# Lecture notes: designing a nanobody against a C-type lysozyme inhibitor domain protein

The target is the C-type lysozyme inhibitor domain-containing protein from Brucella intermedia; the sequence used may be one domain of it.

Target sequence: MKNWVVFLGLIFAASSASAGEINIKLPDDTEVTTNSVLYKCGEKNVSVTYYNAGDISLAELELEDETVIASNVISGSGAKYAGGVYIWWTKGETADLYNLMDDPDQSKPTNCVEQ

Starting nanobody, numbered sequentially along the chain: QVQLVESGGGSVQPGESLRLSCQASGRYFRYFVYAWYRQAPGKQRELVARINKRNKATYGDSAWGRFTISRDNTRNTVYLQMTSLNVEDTAVYYCNGDSKDAITGEIKHNYWGRGTQVTVSS

The two are predicted to dock like this:
Amino acid sequence: MKNWVVFLGLIFAASSASAGEINIKLPDDTEVTTNSVLYKCGEKNVSVTYYNAGDISLAELELEDETVIASNVISGSGAKYAGGVYIWWTKGETADLYNLMDDPDQSKPTNCVEQ
Amino acid sequence: QVQLVESGGGSVQPGESLRLSCQASGRYFRYFVYAWYRQAPGKQRELVARINKRNKATYGDSAWGRFTISRDNTRNTVYLQMTSLNVEDTAVYYCNGDSKDAITGEIKHNYWGRGTQVTVSS
């Protein structure tokens, strides 16, 4: 006789909600690519992971005390990502981080360079 | 600019409970770390409780097990629930809010309320 234990185990694994995660189902055949880049921003290193999936383009920023998800938005040059109070704007091997709470005019970015 | 206004202070007897509120102005409430500090007459200001942007609380030694800090991002309000009060809890209680540079971790903004008096006496 087969046991019911496997059934309970699957239910318990599906309720592992203590970890922070977001799941978004995309159309079938959508290829998702990821690329992680390390930047030097002043004296600190910042890890940025880029997710691309069809028209979706995200930057995940690992900042001092938070993780930020920024979505690609229209720009005249480079790649501009917006999330919360942050703008992450890449041009070639450089990027600028803006905090619109502190710098609403976008005049005082933190300059970052790929390592 | 952020303004912090405390309320809910007053006089109570030992063993009673009291809830302090801190109302914050402005549109960036959820981007701040909040704390309650207190200062008794003749003493240094001391940390009572702190709550980060992810709702994680830490407590000073004097508050452990008796006080609970919480935040309500929809009401822009920070609370301090105090239970089992004793005369040593008599102090002015101050709300504090800070934000840090996302890269360096240096404090960029730091705001204080005017304080609310809590008096515990028999």

Every structure and every effect on binding described here was computed, not measured in a laboratory.

Round 1. The mutation was F32->P, in CDR1, the first binding loop of the nanobody. In the starting model, F32 made only light contact with the target's M101. The change is computed to be unfavorable, so the starting design remained the parent sequence. With P32 in place, the model no longer settled on a reliable placement of the nanobody, so there are no new contacts to read. A likely reason is the loss of the aromatic ring, since proline is smaller and also stiffens the backbone.

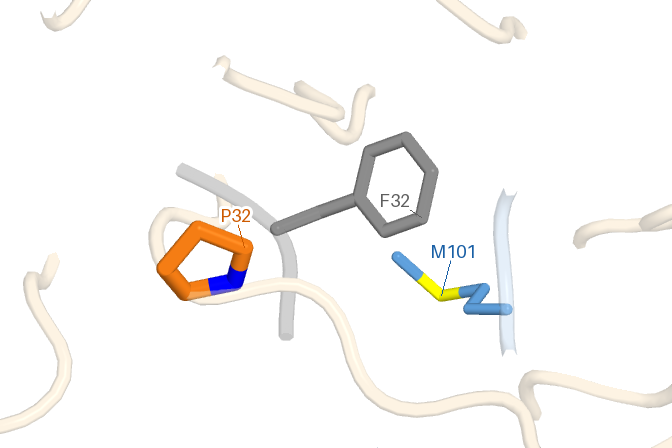
Close-up of F32->P, with the old side chain in gray, the new one in orange and the target's M101 in blue. Dashes in these pictures mark polar contacts in a single prediction; the description keeps to bonds found in a majority of the models.

Round 2. Three mutations were made together: Y31->T + K53->Y + H109->Y. In the parent sequence, Y31 (CDR1) lay against the target's V85 and M101, K53 (CDR2) formed a salt bridge with the target's E66, and H109 (CDR3) hydrogen-bonded to the target's D102. The combination is predicted to be severely damaging, and the parent sequence was kept. The binding pose became uncertain, so the new side chains cannot be assigned contacts. One plausible factor is charge: tyrosine at 53 cannot replace lysine's salt bridge to an acidic residue. The three changes were not separated, however, so the blame cannot be shared out.

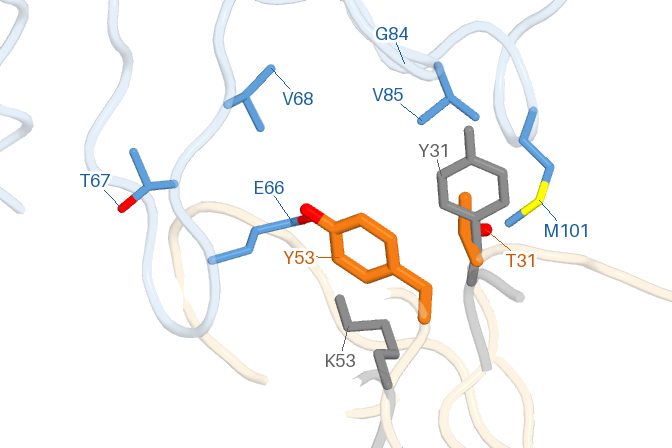
Close-up of Y31->T and K53->Y, with the target's E66, T67, V68, G84, V85 and M101.

Round 3. The mutations were Y31->R + T104->N + G105->L. Y31 sat against the target's V85 and M101, while the two CDR3 residues had little to do: T104 grazed the target's K44 and G105 grazed its E64. Taken together, these changes are computed to be highly unfavorable, and the parent sequence did not change. Again the model gave no trustworthy interface for the altered nanobody. Arginine is charged and lacks tyrosine's aromatic ring, which may suit the nonpolar V85 and M101 poorly, but this trio does not isolate position 31.

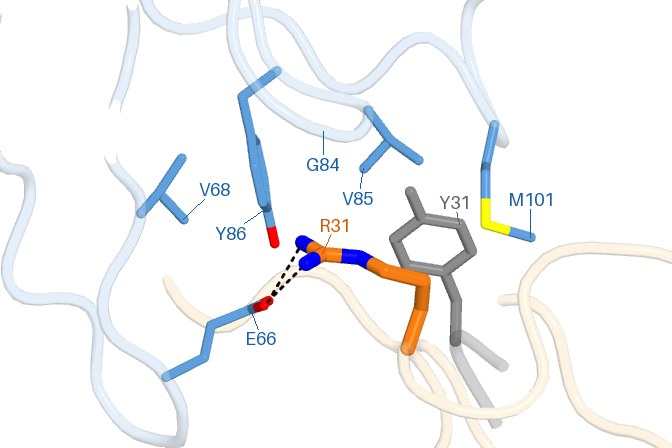
Close-up of Y31->R, with the target's E66, V68, G84, V85, Y86 and M101.

Round 4. Three CDR3 mutations were combined: S99->N + A102->P + H109->K. S99 had only a slight contact with the target's M101. A102 rested on the target's L63 and Y86 and shared a backbone-to-backbone hydrogen bond with its E64. H109 hydrogen-bonded to the target's D102. The set is predicted to be advantageous, and the design carrying all three became the new parent sequence. N99 now hydrogen-bonded to D102, P102 kept the contacts of A102, and K109 had no lasting contact with the target. Elsewhere, the side chain of Y31 gained a hydrogen bond to the backbone of V85, K53 packed against E66, and R54 packed against D65. The polar amide of N99 probably suits the acidic D102, taking over a partner that position 109 gave up, though the gain belongs to the set as a whole.

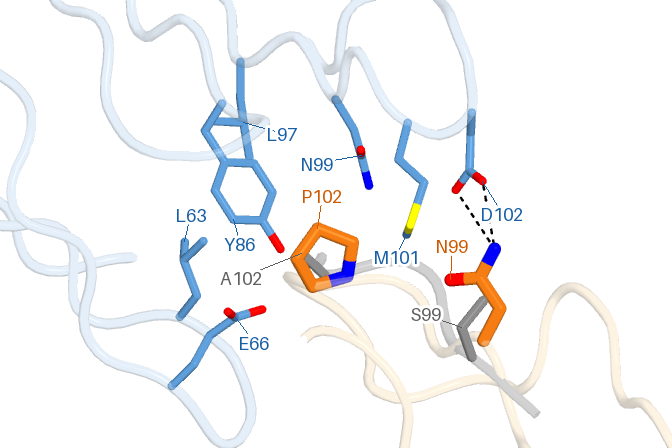
Close-up of S99->N and A102->P, with the target's L63, E66, Y86, L97, N99, M101 and D102.

Round 5. The mutations were N52->P + K100->R. N52, in CDR2, packed against the target's D65; K100, in CDR3, had no steady contact with the target. This pair is computed to be favorable, and both mutations were carried forward into the parent sequence. P52 touched D65 only lightly, and R100 was as free of target contacts as K100 had been. Nearby, the backbone of R54 gained a hydrogen bond to D65, while P102 lost its contact with L63. Proline's rigidity may have helped to hold CDR2 in a suitable shape, but the contacts do not settle this, nor do they show which mutation mattered.

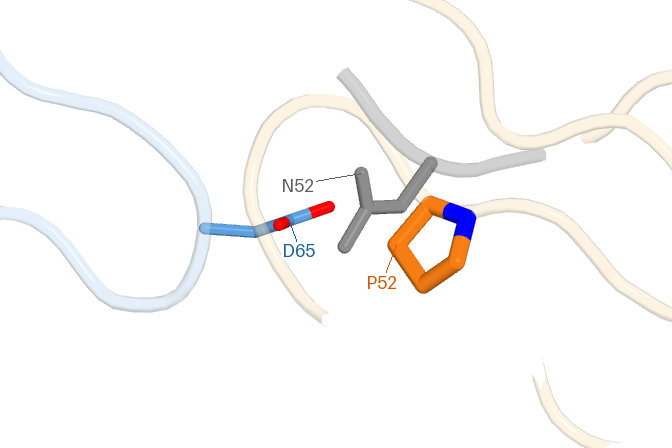
Close-up of N52->P, with the target's D65.

Round 6. The mutations were R54->N + P102->M + K108->R. By now R54 was a busy residue: it formed a salt bridge with the target's E62, hydrogen-bonded to T67 and to the backbone of L63, and packed on D65 and E66, with its own backbone also bonded to D65. P102 shared a backbone hydrogen bond with E64 and lay on Y86, and K108 formed a salt bridge with D102. The trio is predicted to be strongly damaging, so the parent sequence stood. N54 kept only its packing on D65. M102 retained the earlier contacts and added L97, Y98 and N99 of the target, and R108 preserved the salt bridge with D102. K53 lost its contacts with D65, and I103 lost its contact with V46. The missing positive charge at 54, facing an acidic patch, is the most visible deficit, though not a proven cause.

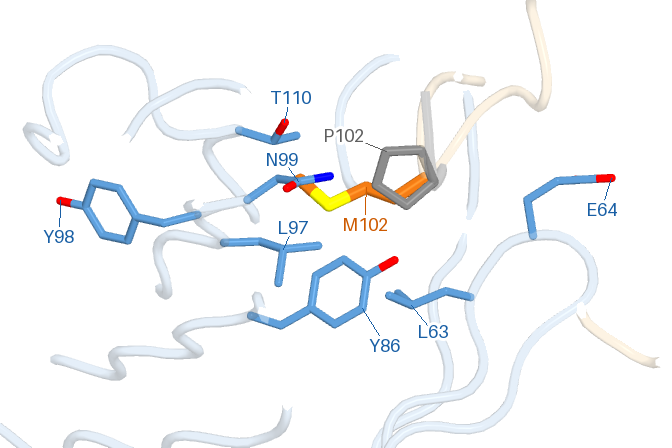
Close-up of P102->M, with the target's L63, E64, Y86, L97, Y98, N99 and T110.

Round 7. A single mutation was made in CDR3: I103->G. I103 packed against five target residues: C41, K44, V46, L97 and T110. Removing its side chain is computed to be very unfavorable, and the parent sequence was retained. The model could no longer place the nanobody with confidence. Glycine has no side chain to fill the space that isoleucine occupied, which probably costs nonpolar contact.

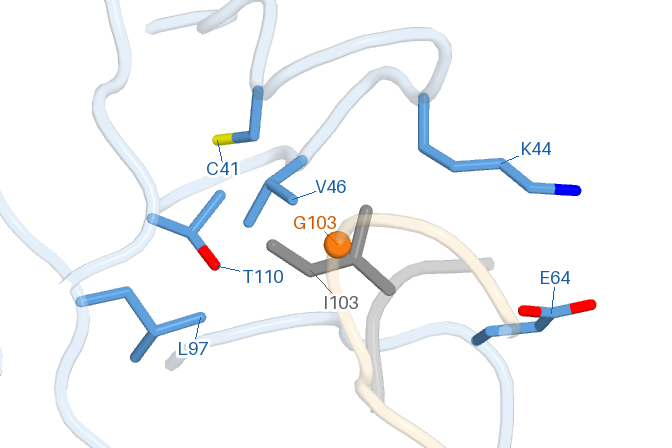
Close-up of I103->G, with the target's C41, K44, V46, E64, L97 and T110.

Round 8. The mutation was R54->D, on its own. In the parent sequence, R54 still had its salt bridge to E62, its hydrogen bonds to T67 and the backbone of L63, its packing on D65 and E66, and its backbone bonds to D65. The swap is predicted to be damaging, and it was not adopted. D54 kept one backbone-to-backbone hydrogen bond with D65 and some packing there, but the rest was gone, and K53 also lost its contacts with D65. Charge offers a simple explanation: aspartate puts a negative group beside the target's own negative D65.

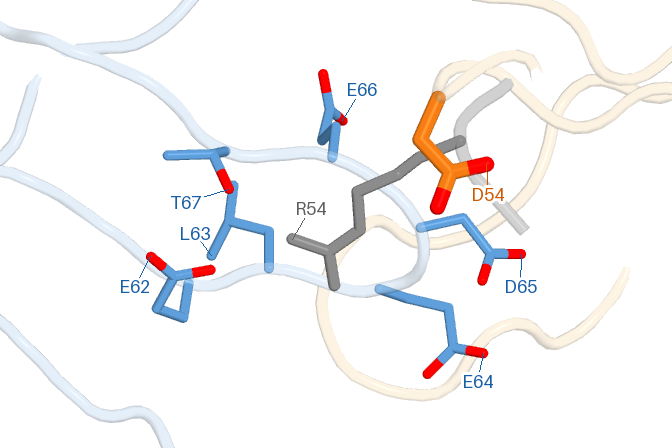
Close-up of R54->D, with the target's E62, L63, E64, D65, E66 and T67.

Round 9. The neighboring CDR3 mutations P102->F + I103->Y were tried together. P102 lay on the target's Y86 and shared a backbone hydrogen bond with E64; I103 packed against C41, K44, V46, L97 and T110. The pair is computed to be deeply unfavorable, leaving the parent sequence in place. No dependable arrangement of the two proteins emerged. Two bulkier aromatic side chains may not fit where proline and isoleucine sat, but the test cannot say which was the greater problem.

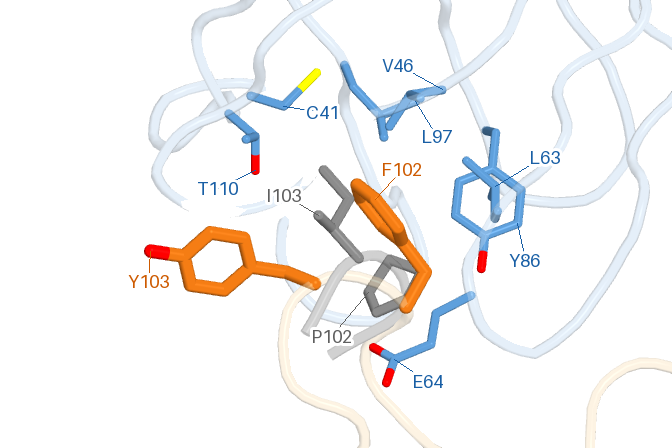
Close-up of P102->F and I103->Y, with the target's C41, V46, L63, E64, Y86, L97 and T110.

Round 10. The mutation was D98->E, in CDR3, where D98 made no steady contact with the target. This one is predicted to be advantageous, and E98 entered the parent sequence. E98 did not touch the target either; the one recorded gain was at R54, whose side chain added a hydrogen bond to the backbone of E64. Aspartate and glutamate carry the same charge, and the contacts do not explain how the longer side chain helped.

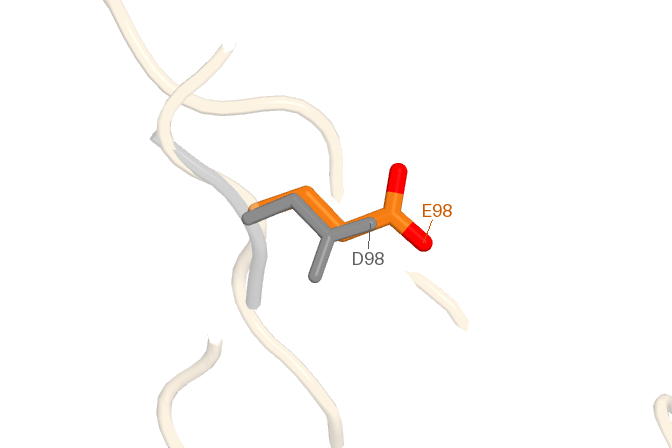
Close-up of D98->E; no target residue is close enough to be drawn.

Round 11. The mutation was A57->T, in CDR2. A57 had no steady contact with the target. The substitution is predicted to be tolerated, with essentially no change, and the parent sequence kept its alanine. T57 made no steady contact either, which fits a position that lies away from the target.

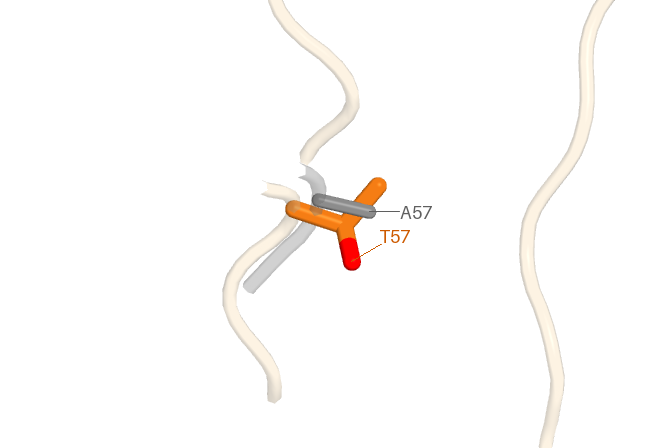
Close-up of A57->T; no target residue is close enough to be drawn.

Round 12. The mutations were P52->F + R54->Y + N99->R. P52 brushed the target's D65, R54 held its wide set of contacts around E62 to T67, and N99 hydrogen-bonded to D102. Together they are computed to be highly unfavorable, and none was kept. F52 packed on D65, and R99 packed on M101 and D102 while forming a salt bridge with D102. Y54, however, kept only packing on E66 and a hydrogen bond to the backbone of T67. K53 lost its contacts with D65, and N55 its bond to the backbone of E64. Tyrosine has no positive charge to pair with E62, which may outweigh the contacts gained, although the three effects remain entangled.

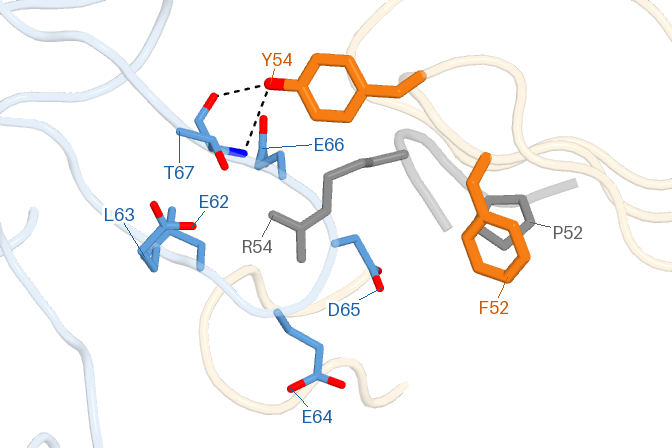
Close-up of P52->F and R54->Y, with the target's E62, L63, E64, D65, E66 and T67.

Round 13. The mutations were Y31->Q + K53->Y + N55->I. Y31 packed on the target's V85 and M101 and hydrogen-bonded to the backbone of V85. K53 formed a salt bridge with E66 and contacted D65. N55 hydrogen-bonded to D65 and to the backbone of E64. The combination is predicted to be severely damaging, and the parent sequence was unchanged. The model lost its confident view of the interface. All three replacements gave up a feature in use, whether an aromatic ring, a positive charge or a polar amide, and their separate costs are unknown.

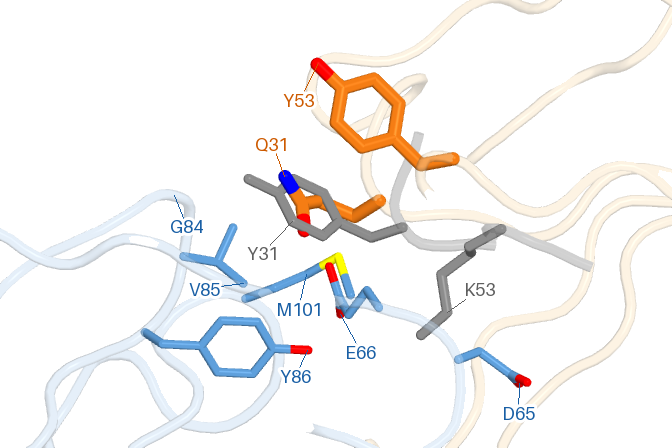
Close-up of Y31->Q and K53->Y, with the target's D65, E66, G84, V85, Y86 and M101.

Round 14. The mutation was Y28->N, in CDR1. Y28 packed against the target's V85 and M101. The exchange is computed to be unfavorable, and Y28 stayed. N28 still reached M101 but no longer V85. Asparagine is smaller and more polar than tyrosine, so it probably covers this nonpolar patch less well.

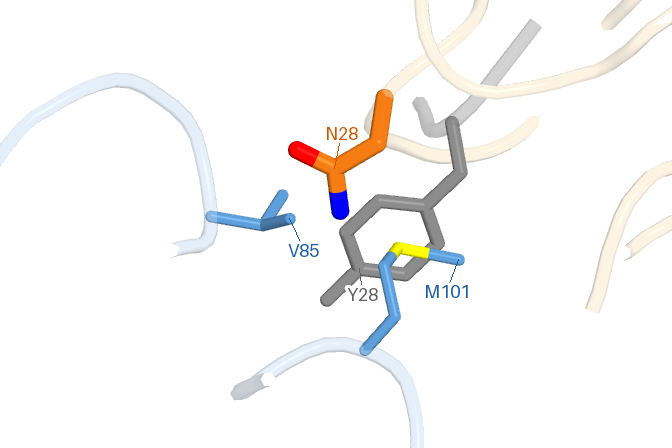
Close-up of Y28->N, with the target's V85 and M101.

Round 15. The mutation was I103->K. The isoleucine was packed among C41, K44, V46, L97 and T110 of the target. Lysine here is predicted to be strongly damaging, and the parent sequence kept I103. No reliable pose was obtained. A positive charge is likely to be unwelcome in a largely nonpolar setting that also contains the target's own K44.

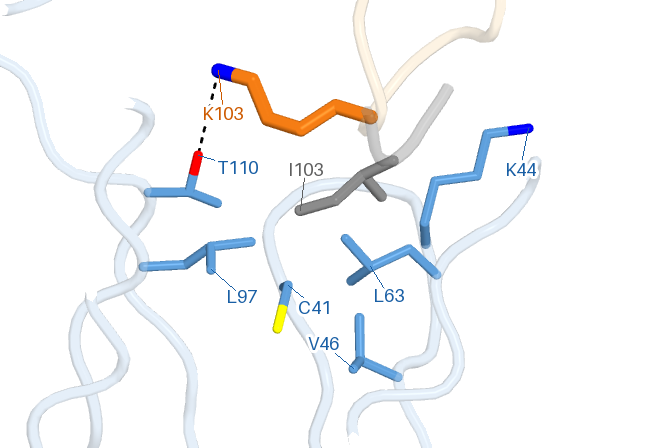
Close-up of I103->K, with the target's C41, K44, V46, L63, L97 and T110.

Round 16. The mutation was G105->Y, in CDR3. G105 made only slight contact with the target's E64. The change is predicted to be tolerated, leaving binding about the same, and it was not carried forward. Y105 packed on E64 and D65 and hydrogen-bonded to D65. Why these extra contacts brought no computed gain is not clear from the model.

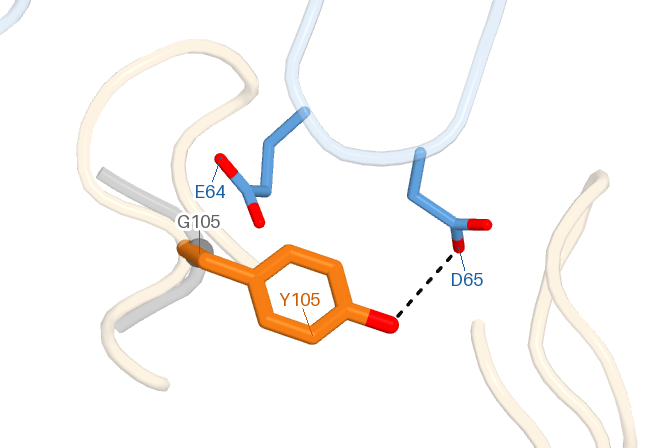
Close-up of G105->Y, with the target's E64 and D65.

The best design overall was therefore the one from round 10. It carries N52->P, D98->E, S99->N, K100->R, A102->P and H109->K, and is predicted to bind far better than the starting nanobody.

Final nanobody: QVQLVESGGGSVQPGESLRLSCQASGRYFRYFVYAWYRQAPGKQRELVARIPKRNKATYGDSAWGRFTISRDNTRNTVYLQMTSLNVEDTAVYYCNGENRDPITGEIKKNYWGRGTQVTVSS

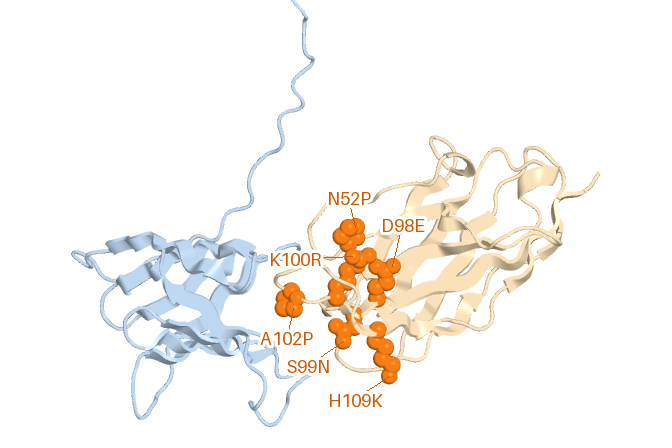
The whole final complex, with the target in pale blue, the nanobody in pale orange and the side chains that differ from the start as orange spheres.

What does this target want from a binder? The predictions favor three kinds of chemistry. First, a medium-sized nonpolar side chain at nanobody position 103, set among the target's C41, K44, V46, L97 and T110: glycine and lysine each failed alone in the model, and tyrosine failed alongside another change. Second, positive charge facing the target's acidic stretch from E62 to E66. Arginine at 54 is the clearest case, since aspartate was worse by itself and asparagine and tyrosine did poorly in combinations. Lysine at 53 looks useful too, but its replacement was only tested with other changes. Third, aromatic residues in CDR1 over V85 and M101: single mutations support Y28 and F32, while the evidence for Y31 comes only from combinations.

Around the target's D102, N99 and K108 make suitable polar and charged partners, though neither was tested alone. Proline at 52 and 102 arrived within favorable sets, so its own share is uncertain. Positions 57 and 105 appear permissive to the single changes tried. The predictions advise against adding negative charge near D65, against placing charge at 103 or emptying it, and against assuming that more contacts will mean better binding.